# Reading a nanobody interface with a HicA toxin

The target is a type II toxin-antitoxin system HicA family toxin from Candidatus Magasanikbacteria: MGEFTDVKRRKLLKLLNWLSQKPHMTIKAGGKHQIIVKYNFWDRPFPIPFKHNTVNKYIVKAFMDKLVVSNICTEEEFRDHVG

The starting nanobody is: QVQLVETGGGLVQTGGSLRLSCKASGRFTSNYDVGWFRQAPGKERDFVAKIRLSDGATTYADSVKGRFTISRDNASNMVYLLMNNLKPEDTAVYYCAARSSRLELGDGPDSWVYWGQGTQVTVSS

Predicted structure:
Amino acid sequence: MGEFTDVKRRKLLKLLNWLSQKPHMTIKAGGKHQIIVKYNFWDRPFPIPFKHNTVNKYIVKAFMDKLVVSNICTEEEFRDHVG
Amino acid sequence: QVQLVETGGGLVQTGGSLRLSCKASGRFTSNYDVGWFRQAPGKERDFVAKIRLSDGATTYADSVKGRFTISRDNASNMVYLLMNNLKPEDTAVYYCAARSSRLELGDGPDSWVYWGQGTQVTVSS
Repeated sequence: MGEFTDVKRRKLLKLLNWLSQKPHMTIKAGGKHQIIVKYNFWDRPFPIPFKHNTVNKYIVKAFMDKLVVSNICTEEEFRDHVG
Repeated sequence: QVQLVETGGGLVQTGGSLRLSCKASGRFTSNYDVGWFRQAPGKERDFVAKIRLSDGATTYADSVKGRFTISRDNASNMVYLLMNNLKPEDTAVYYCAARSSRLELGDGPDSWVYWGQGTQVTVSS
């Protein structure tokens, strides 16, 4: 249950803005309502649905976990930059 | 965290000119794009122009091409919007916005990260 609630799109954009400045990161549109996050050392990019005003908490948690496991950021850094 | 403040709005006659300024502060670098948007009463926030601070590349909405010029002064962290040949339909609150140039997203307002408070431009007949 942990309270990792749905995240406002604009708050997630602040995190993405920060991540985009890191080496090996590429963040771009992946179609009409999707953002594609690429990291050179991942086998596949991470897609984030971006149609609605909020992003589903399970997607946000999966994204955070992927970044943390990859040593791209810590959970604390993620939460601090989500805004 | 980036703070943006717009200035230069006001009342101007049809055919007149106005220059808006956007002052950026905080963790702001030349790795950002800066854009201008406008919102008329009862309407959505519309793209006007953007500039990539690293190389000065510009993009304009069709409705303002040839009349508006976006420019930058990286030394002072300033971006300007020179608006010539103003028309009543240019009346709106004008906002500056910023995002990392490495965010390869569209020009719609939903993909911009930092916003100023807005400055009113009113073009009278």

The target site combines helical residues R9, L13, K14, N17, S20 and Q21 with strand residues M25 to A29 and I35. The binder meets it mainly through CDR3, with Y32 contributing from CDR1. Numbering is sequential along each chain, rather than by an antibody scheme.

All structures and outcomes here come from computer predictions, not measurements. Every mutation is in the binder, and each mutant is compared with the baseline, the best design so far.

## 1. L105->V

Binder L105 packs against target K28 and I35. What does a shorter hydrophobic side chain do here?

Prediction: The modelled interaction gets weaker, so leucine stays. Valine keeps both contacts and adds target I27, while binder S100 gains target Q21. These contacts do not explain the decline, though leucine's reach may matter.

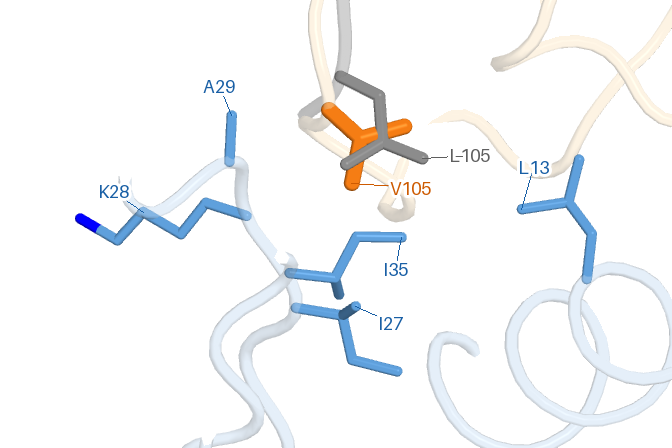
L105->V near target I27, K28 and I35, with the old side chain gray, the new one orange and target residues blue. In every panel, a dashed line is a polar contact in that particular model; some don't hold up in repeat predictions, and the text doesn't count them.

## 2. Y32->S/R102->P/Y114->T

Y32 hydrogen-bonds to target N17. R102 packs on target S20 and bonds to the backbones of S20 and M25, while Y114 grazes target K14 and N17. How do three smaller residues fare?

Prediction: Predicted affinity is much lower, and the complex has no reliable arrangement. Proline cannot donate arginine's hydrogen bonds and serine lacks tyrosine's reach, but their effects cannot be separated. The baseline stands.

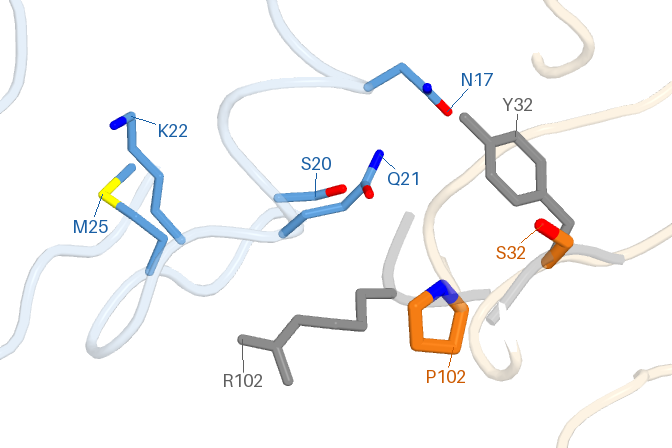
R102->P and Y32->S overlaid on the baseline pose, near target N17, S20 and M25.

## 3. Y32->F/R102->K/E104->N

Y32 bonds to target N17, and R102 to target S20 and M25. E104 packs on target K28 and pairs its backbone with I27 and A29. Are related side chains interchangeable here?

Prediction: The combination is predicted to be harmful and is dropped. F32, lacking a hydroxyl, only brushes target N17 and Q21. K102 retains S20 but loses M25, N104 makes no lasting contact, and binder L103 leaves S20. The lost hydrogen bonds plausibly add up.

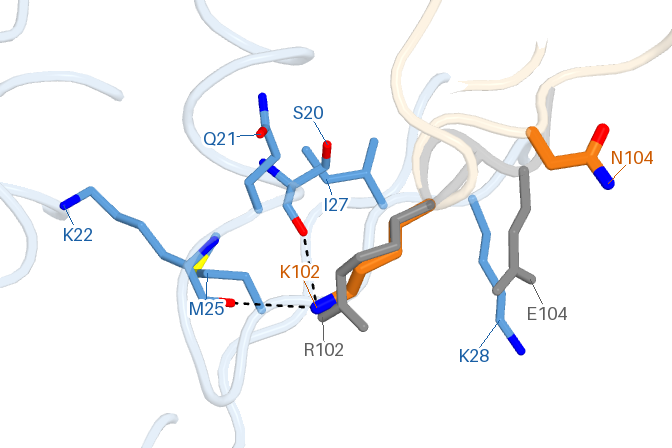
R102->K and E104->N beside target S20, M25, I27 and K28.

## 4. S111->N

S111 only skims target L13. What happens with a longer polar side chain?

Prediction: The modelled interaction gets stronger, and N111 joins the baseline. It hydrogen-bonds to target R9, probably helped by its extra reach. Binder D110 trades its packing and salt bridge with R9 for a backbone hydrogen bond, and S100 gains target Q21. That salt bridge appears dispensable.

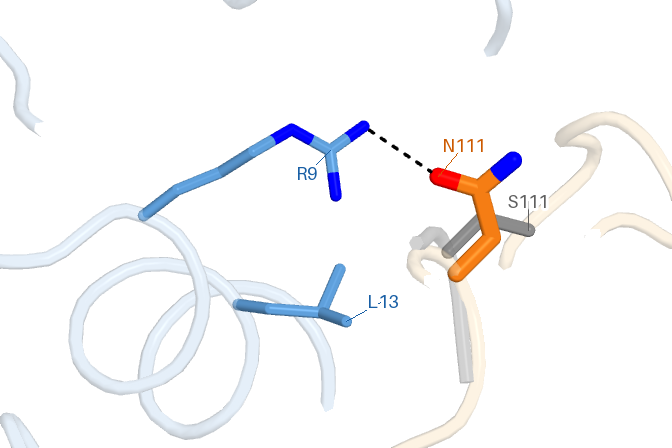
S111->N beside target R9 and L13.

## 5. L103->I/L105->F/W112->E

L103 rests on target L16, N17, S20 and I27, and L105 now on target K28, A29 and I35. W112 hardly reaches target L13. What follows from reshaping both leucines and adding a charge?

Prediction: Predicted affinity falls sharply, with no dependable placement of the binder. Phenylalanine might crowd the strands, or the loop might need its tryptophan, but neither is tested alone. The baseline is kept.

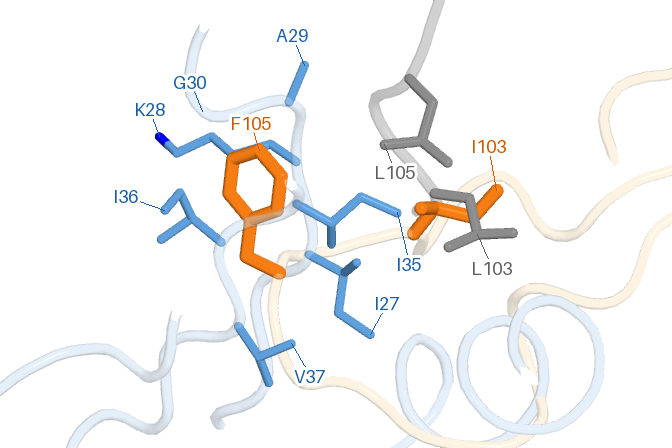
L103->I and L105->F overlaid on the baseline pose, near target I27, K28 and I35.

## 6. V113->N

V113 sits against target L13, K14 and N17. Does an amide suit this part of the helix?

Prediction: The mutation is predicted to be very harmful, so valine remains. N113 keeps L13 and N17 but loses K14. Binder R102 shifts its bond from target M25 to Q21, and S100 loses Q21. Burying a polar group without a hydrogen-bond partner is a likely cost.

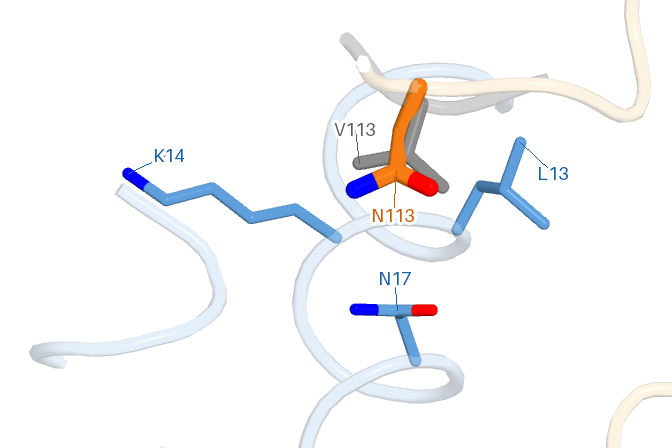
V113->N against target L13, K14 and N17.

## 7. L103->G

L103 spans target L16, N17 and S20 on the helix and I27 on the strand. What if its side chain goes?

Prediction: The modelled interaction gets far weaker, and the baseline holds. Glycine makes only glancing contact with I27. Binder R102 exchanges its bonds to target S20 and M25 for one to Q21, which S100 leaves. Leucine seems both to fill space and to steady its neighbours.

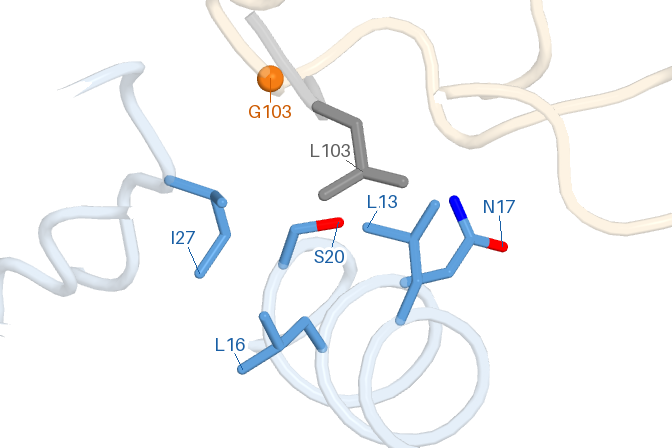
L103->G near target L16, N17, S20 and I27.

## 8. E104->L

E104 pairs with the backbone of target I27 and A29 and lies against K28. How does a hydrophobic residue compare with an acid beside this lysine?

Prediction: Predicted affinity is higher, and L104 is carried forward. The contacts are unchanged, so they offer no direct explanation. Glutamate had no salt bridge to lose, and leucine may better suit the hydrocarbon stem of K28.

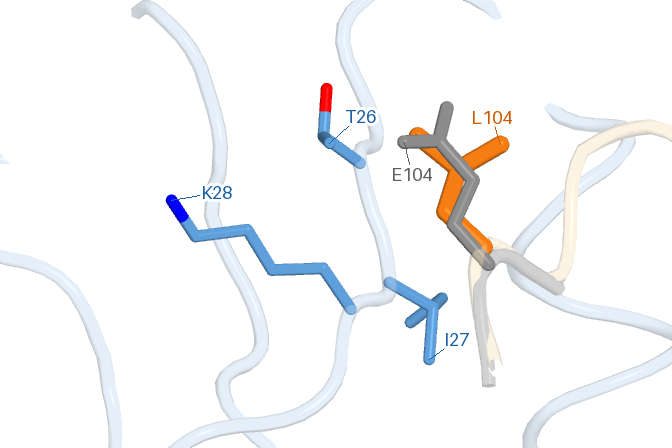
E104->L alongside target T26, I27 and K28.

## 9. R99->L/S100->H/D110->Y

R99 lightly touches target N17. S100 bonds to N17 through its backbone, hydrogen-bonds to target S20 and packs on Q21. D110's backbone bonds to target R9. What comes of replacing all three?

Prediction: The modelled interaction weakens greatly, and the mutant is set aside. L99 and Y110 preserve the earlier contacts, but H100 loses the bond to S20, and binder R102 loses S20 too. Histidine may be too bulky there, although the other mutations could contribute.

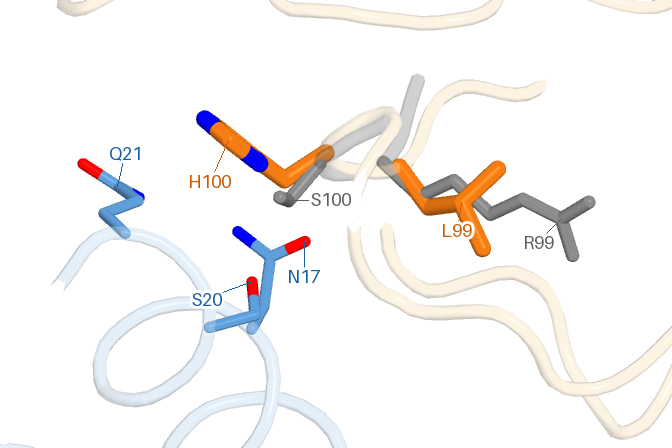
S100->H and R99->L near target N17, S20 and Q21.

## 10. L104->F

L104 packs on target K28, with its backbone bonded to I27 and A29. What does an aromatic ring change?

Prediction: The swap is predicted to be harmless, with about the same affinity, and leucine stays. F104 keeps those contacts and adds target T26. The position apparently has room for either hydrophobic shape.

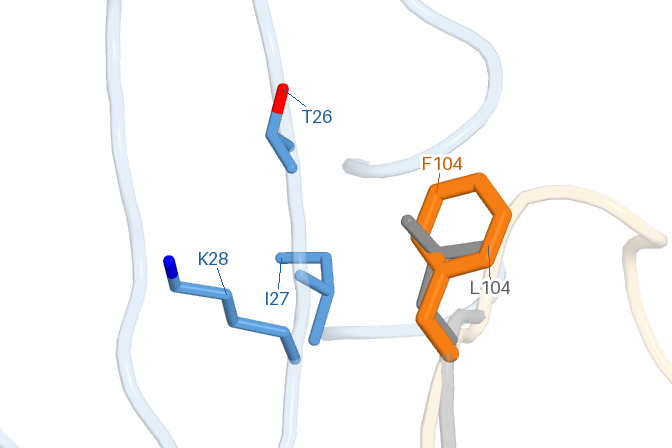
L104->F alongside target T26, I27 and K28.

## 11. R102->N/L103->I/G106->P

R102 bonds to the backbones of target S20 and M25, L103 packs between helix and strand, and G106 has no consistent target contact. How does this remodelled loop fare?

Prediction: Together the mutations are predicted to be helpful, and all three enter the baseline. N102 keeps S20, loses M25 and gains a backbone pairing with target I27. I103 packs on just N17 and I27, while P106 grazes target A29.

Binder Y32, L104 and L105 gain packing on target Q21, T26 and I27 respectively, while S100 loses Q21 and L104 its bond to A29. Proline may stiffen a loop newly fitted to the strand, but no mutation can be credited alone. I103 also appeared in mutant 5, so its company evidently matters.

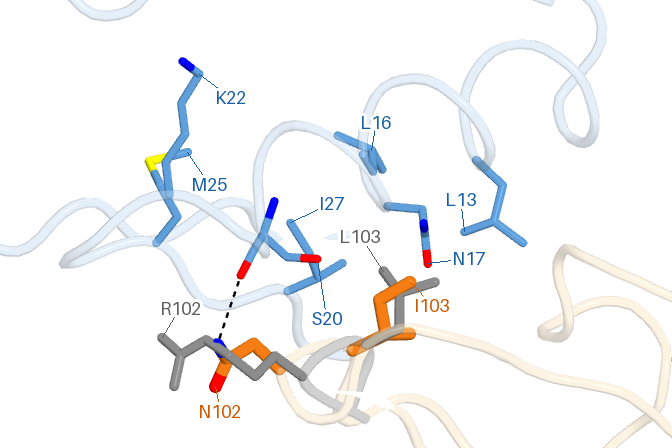
R102->N and L103->I near target N17, S20, M25 and I27.

## 12. P106->I

P106 makes only marginal contact with target A29. What does isoleucine do in its place?

Prediction: Predicted affinity drops steeply, so proline is retained. I106 has no persistent target contact. So small a contact loss hardly explains the result, which suggests that proline shapes the loop in a way isoleucine cannot.

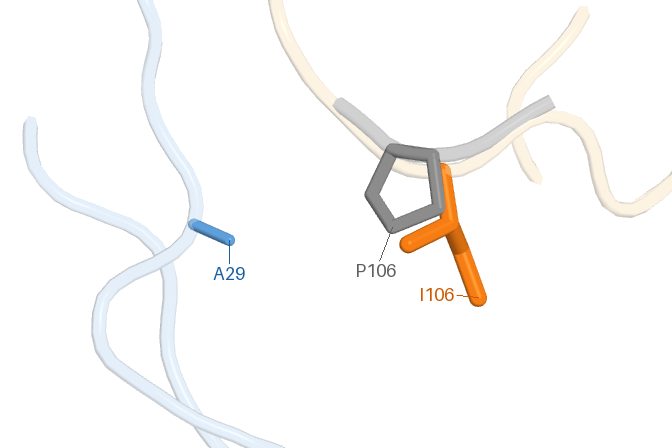
P106->I near target A29.

## 13. I103->F/L105->I/D110->N

I103 packs on target N17 and I27, and L105 on target I27, K28, A29 and I35. D110's backbone bonds to target R9. What is the effect of two new shapes and one less charge?

Prediction: The modelled interaction is much weaker, leaving the baseline unchanged. F103 adds target L13, L16 and S20, I105 loses I27, and N110 keeps its bond. Binder L104 even regains its bond to A29. The contacts give no clear cause, and more of them need not mean a better fit.

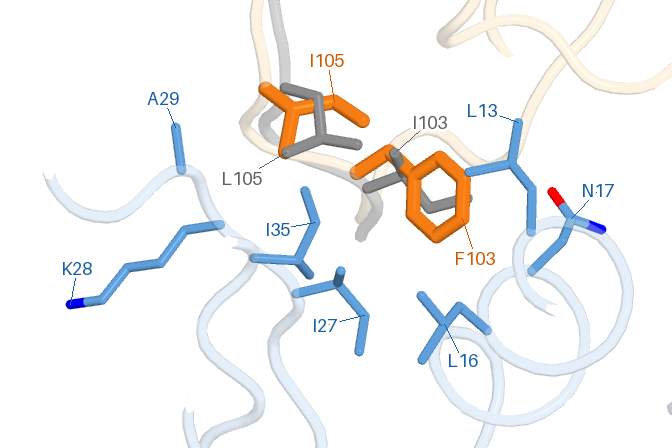
L105->I and I103->F among target L13, N17, I27 and I35.

## 14. Y32->V/L104->V/D110->Y

Y32 bonds to target N17 and packs on Q21. L104 packs on target T26 and K28 and pairs with I27, while D110 bonds to target R9. How do two valines and a tyrosine compare?

Prediction: This set is predicted to be very harmful and is discarded. The binder's position becomes uncertain. Valine cannot supply Y32's hydrogen bond, one possible cause among three changes.

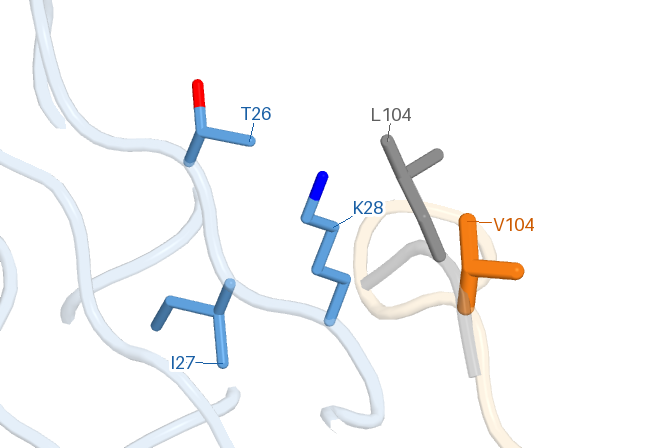
L104->V beside target T26, I27 and K28.

## 15. N31->S/S100->K/N102->F

Binder N31 brushes target Q21. S100 bonds to target N17 and S20, and N102 to target S20 and I27. What happens with a smaller residue in CDR1 and two larger ones in CDR3?

Prediction: Predicted affinity is far lower, and no trustworthy complex emerges. Lysine and phenylalanine may disrupt the hydrogen bonding around S20, though neither is isolated. The baseline carries on.

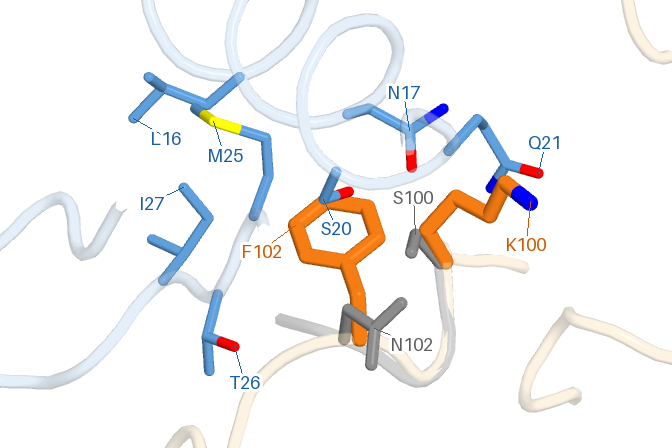
N102->F and S100->K overlaid on the baseline pose, near target N17, S20 and I27.

## 16. V113->L

V113 packs on target L13, K14 and N17. What difference does one more carbon make?

Prediction: The modelled interaction gets considerably weaker, so valine stays. L113 keeps K14 and N17 but loses L13. Since asparagine also fared poorly, this spot probably needs valine's compact shape as well as its hydrophobicity.

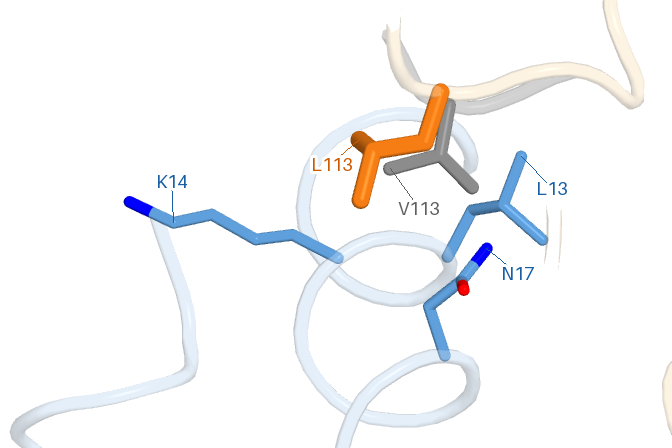
V113->L against target L13, K14 and N17.

## What the target asks of a binder

The best design comes from mutant 11 and carries R102->N/L103->I/E104->L/G106->P/S111->N. Its interface is confidently modelled, and its predicted affinity is much higher than at the start.

Its sequence is: QVQLVETGGGLVQTGGSLRLSCKASGRFTSNYDVGWFRQAPGKERDFVAKIRLSDGATTYADSVKGRFTISRDNASNMVYLLMNNLKPEDTAVYYCAARSSNILLPDGPDNWVYWGQGTQVTVSS

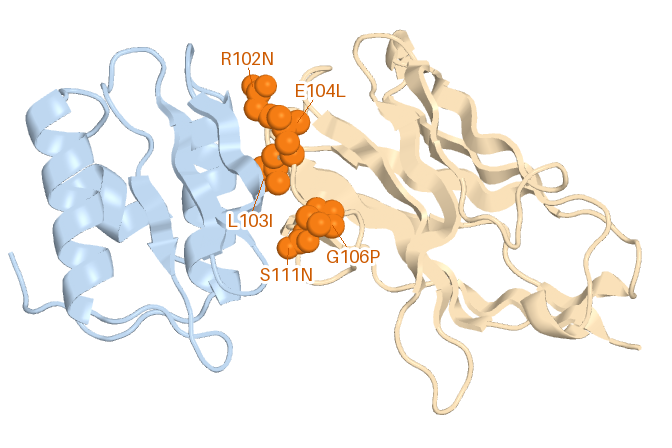
The final complex, with the target pale blue, the binder pale orange and side chains that differ from the start as orange spheres.

Along the target's strands, the predictions favor backbone pairing with I27 from binder positions 102 and 104, supported by hydrophobic packing: leucine or isoleucine at 103, leucine or phenylalanine at 104, and leucine at 105. Proline suits 106, probably by shaping the loop.

On the helical side, they favor hydrogen bonds from binder Y32, S100 and N102 to target N17 and S20, and from N111 and the backbone of D110 to target R9. Position 113 prefers compact valine against target L13, K14 and N17.

The predictions argue against glycine at 103, valine at 105, isoleucine at 106, and asparagine or leucine at 113. Replacing Y32 or enlarging S100 also looks risky, although those changes were only tried in combination with others.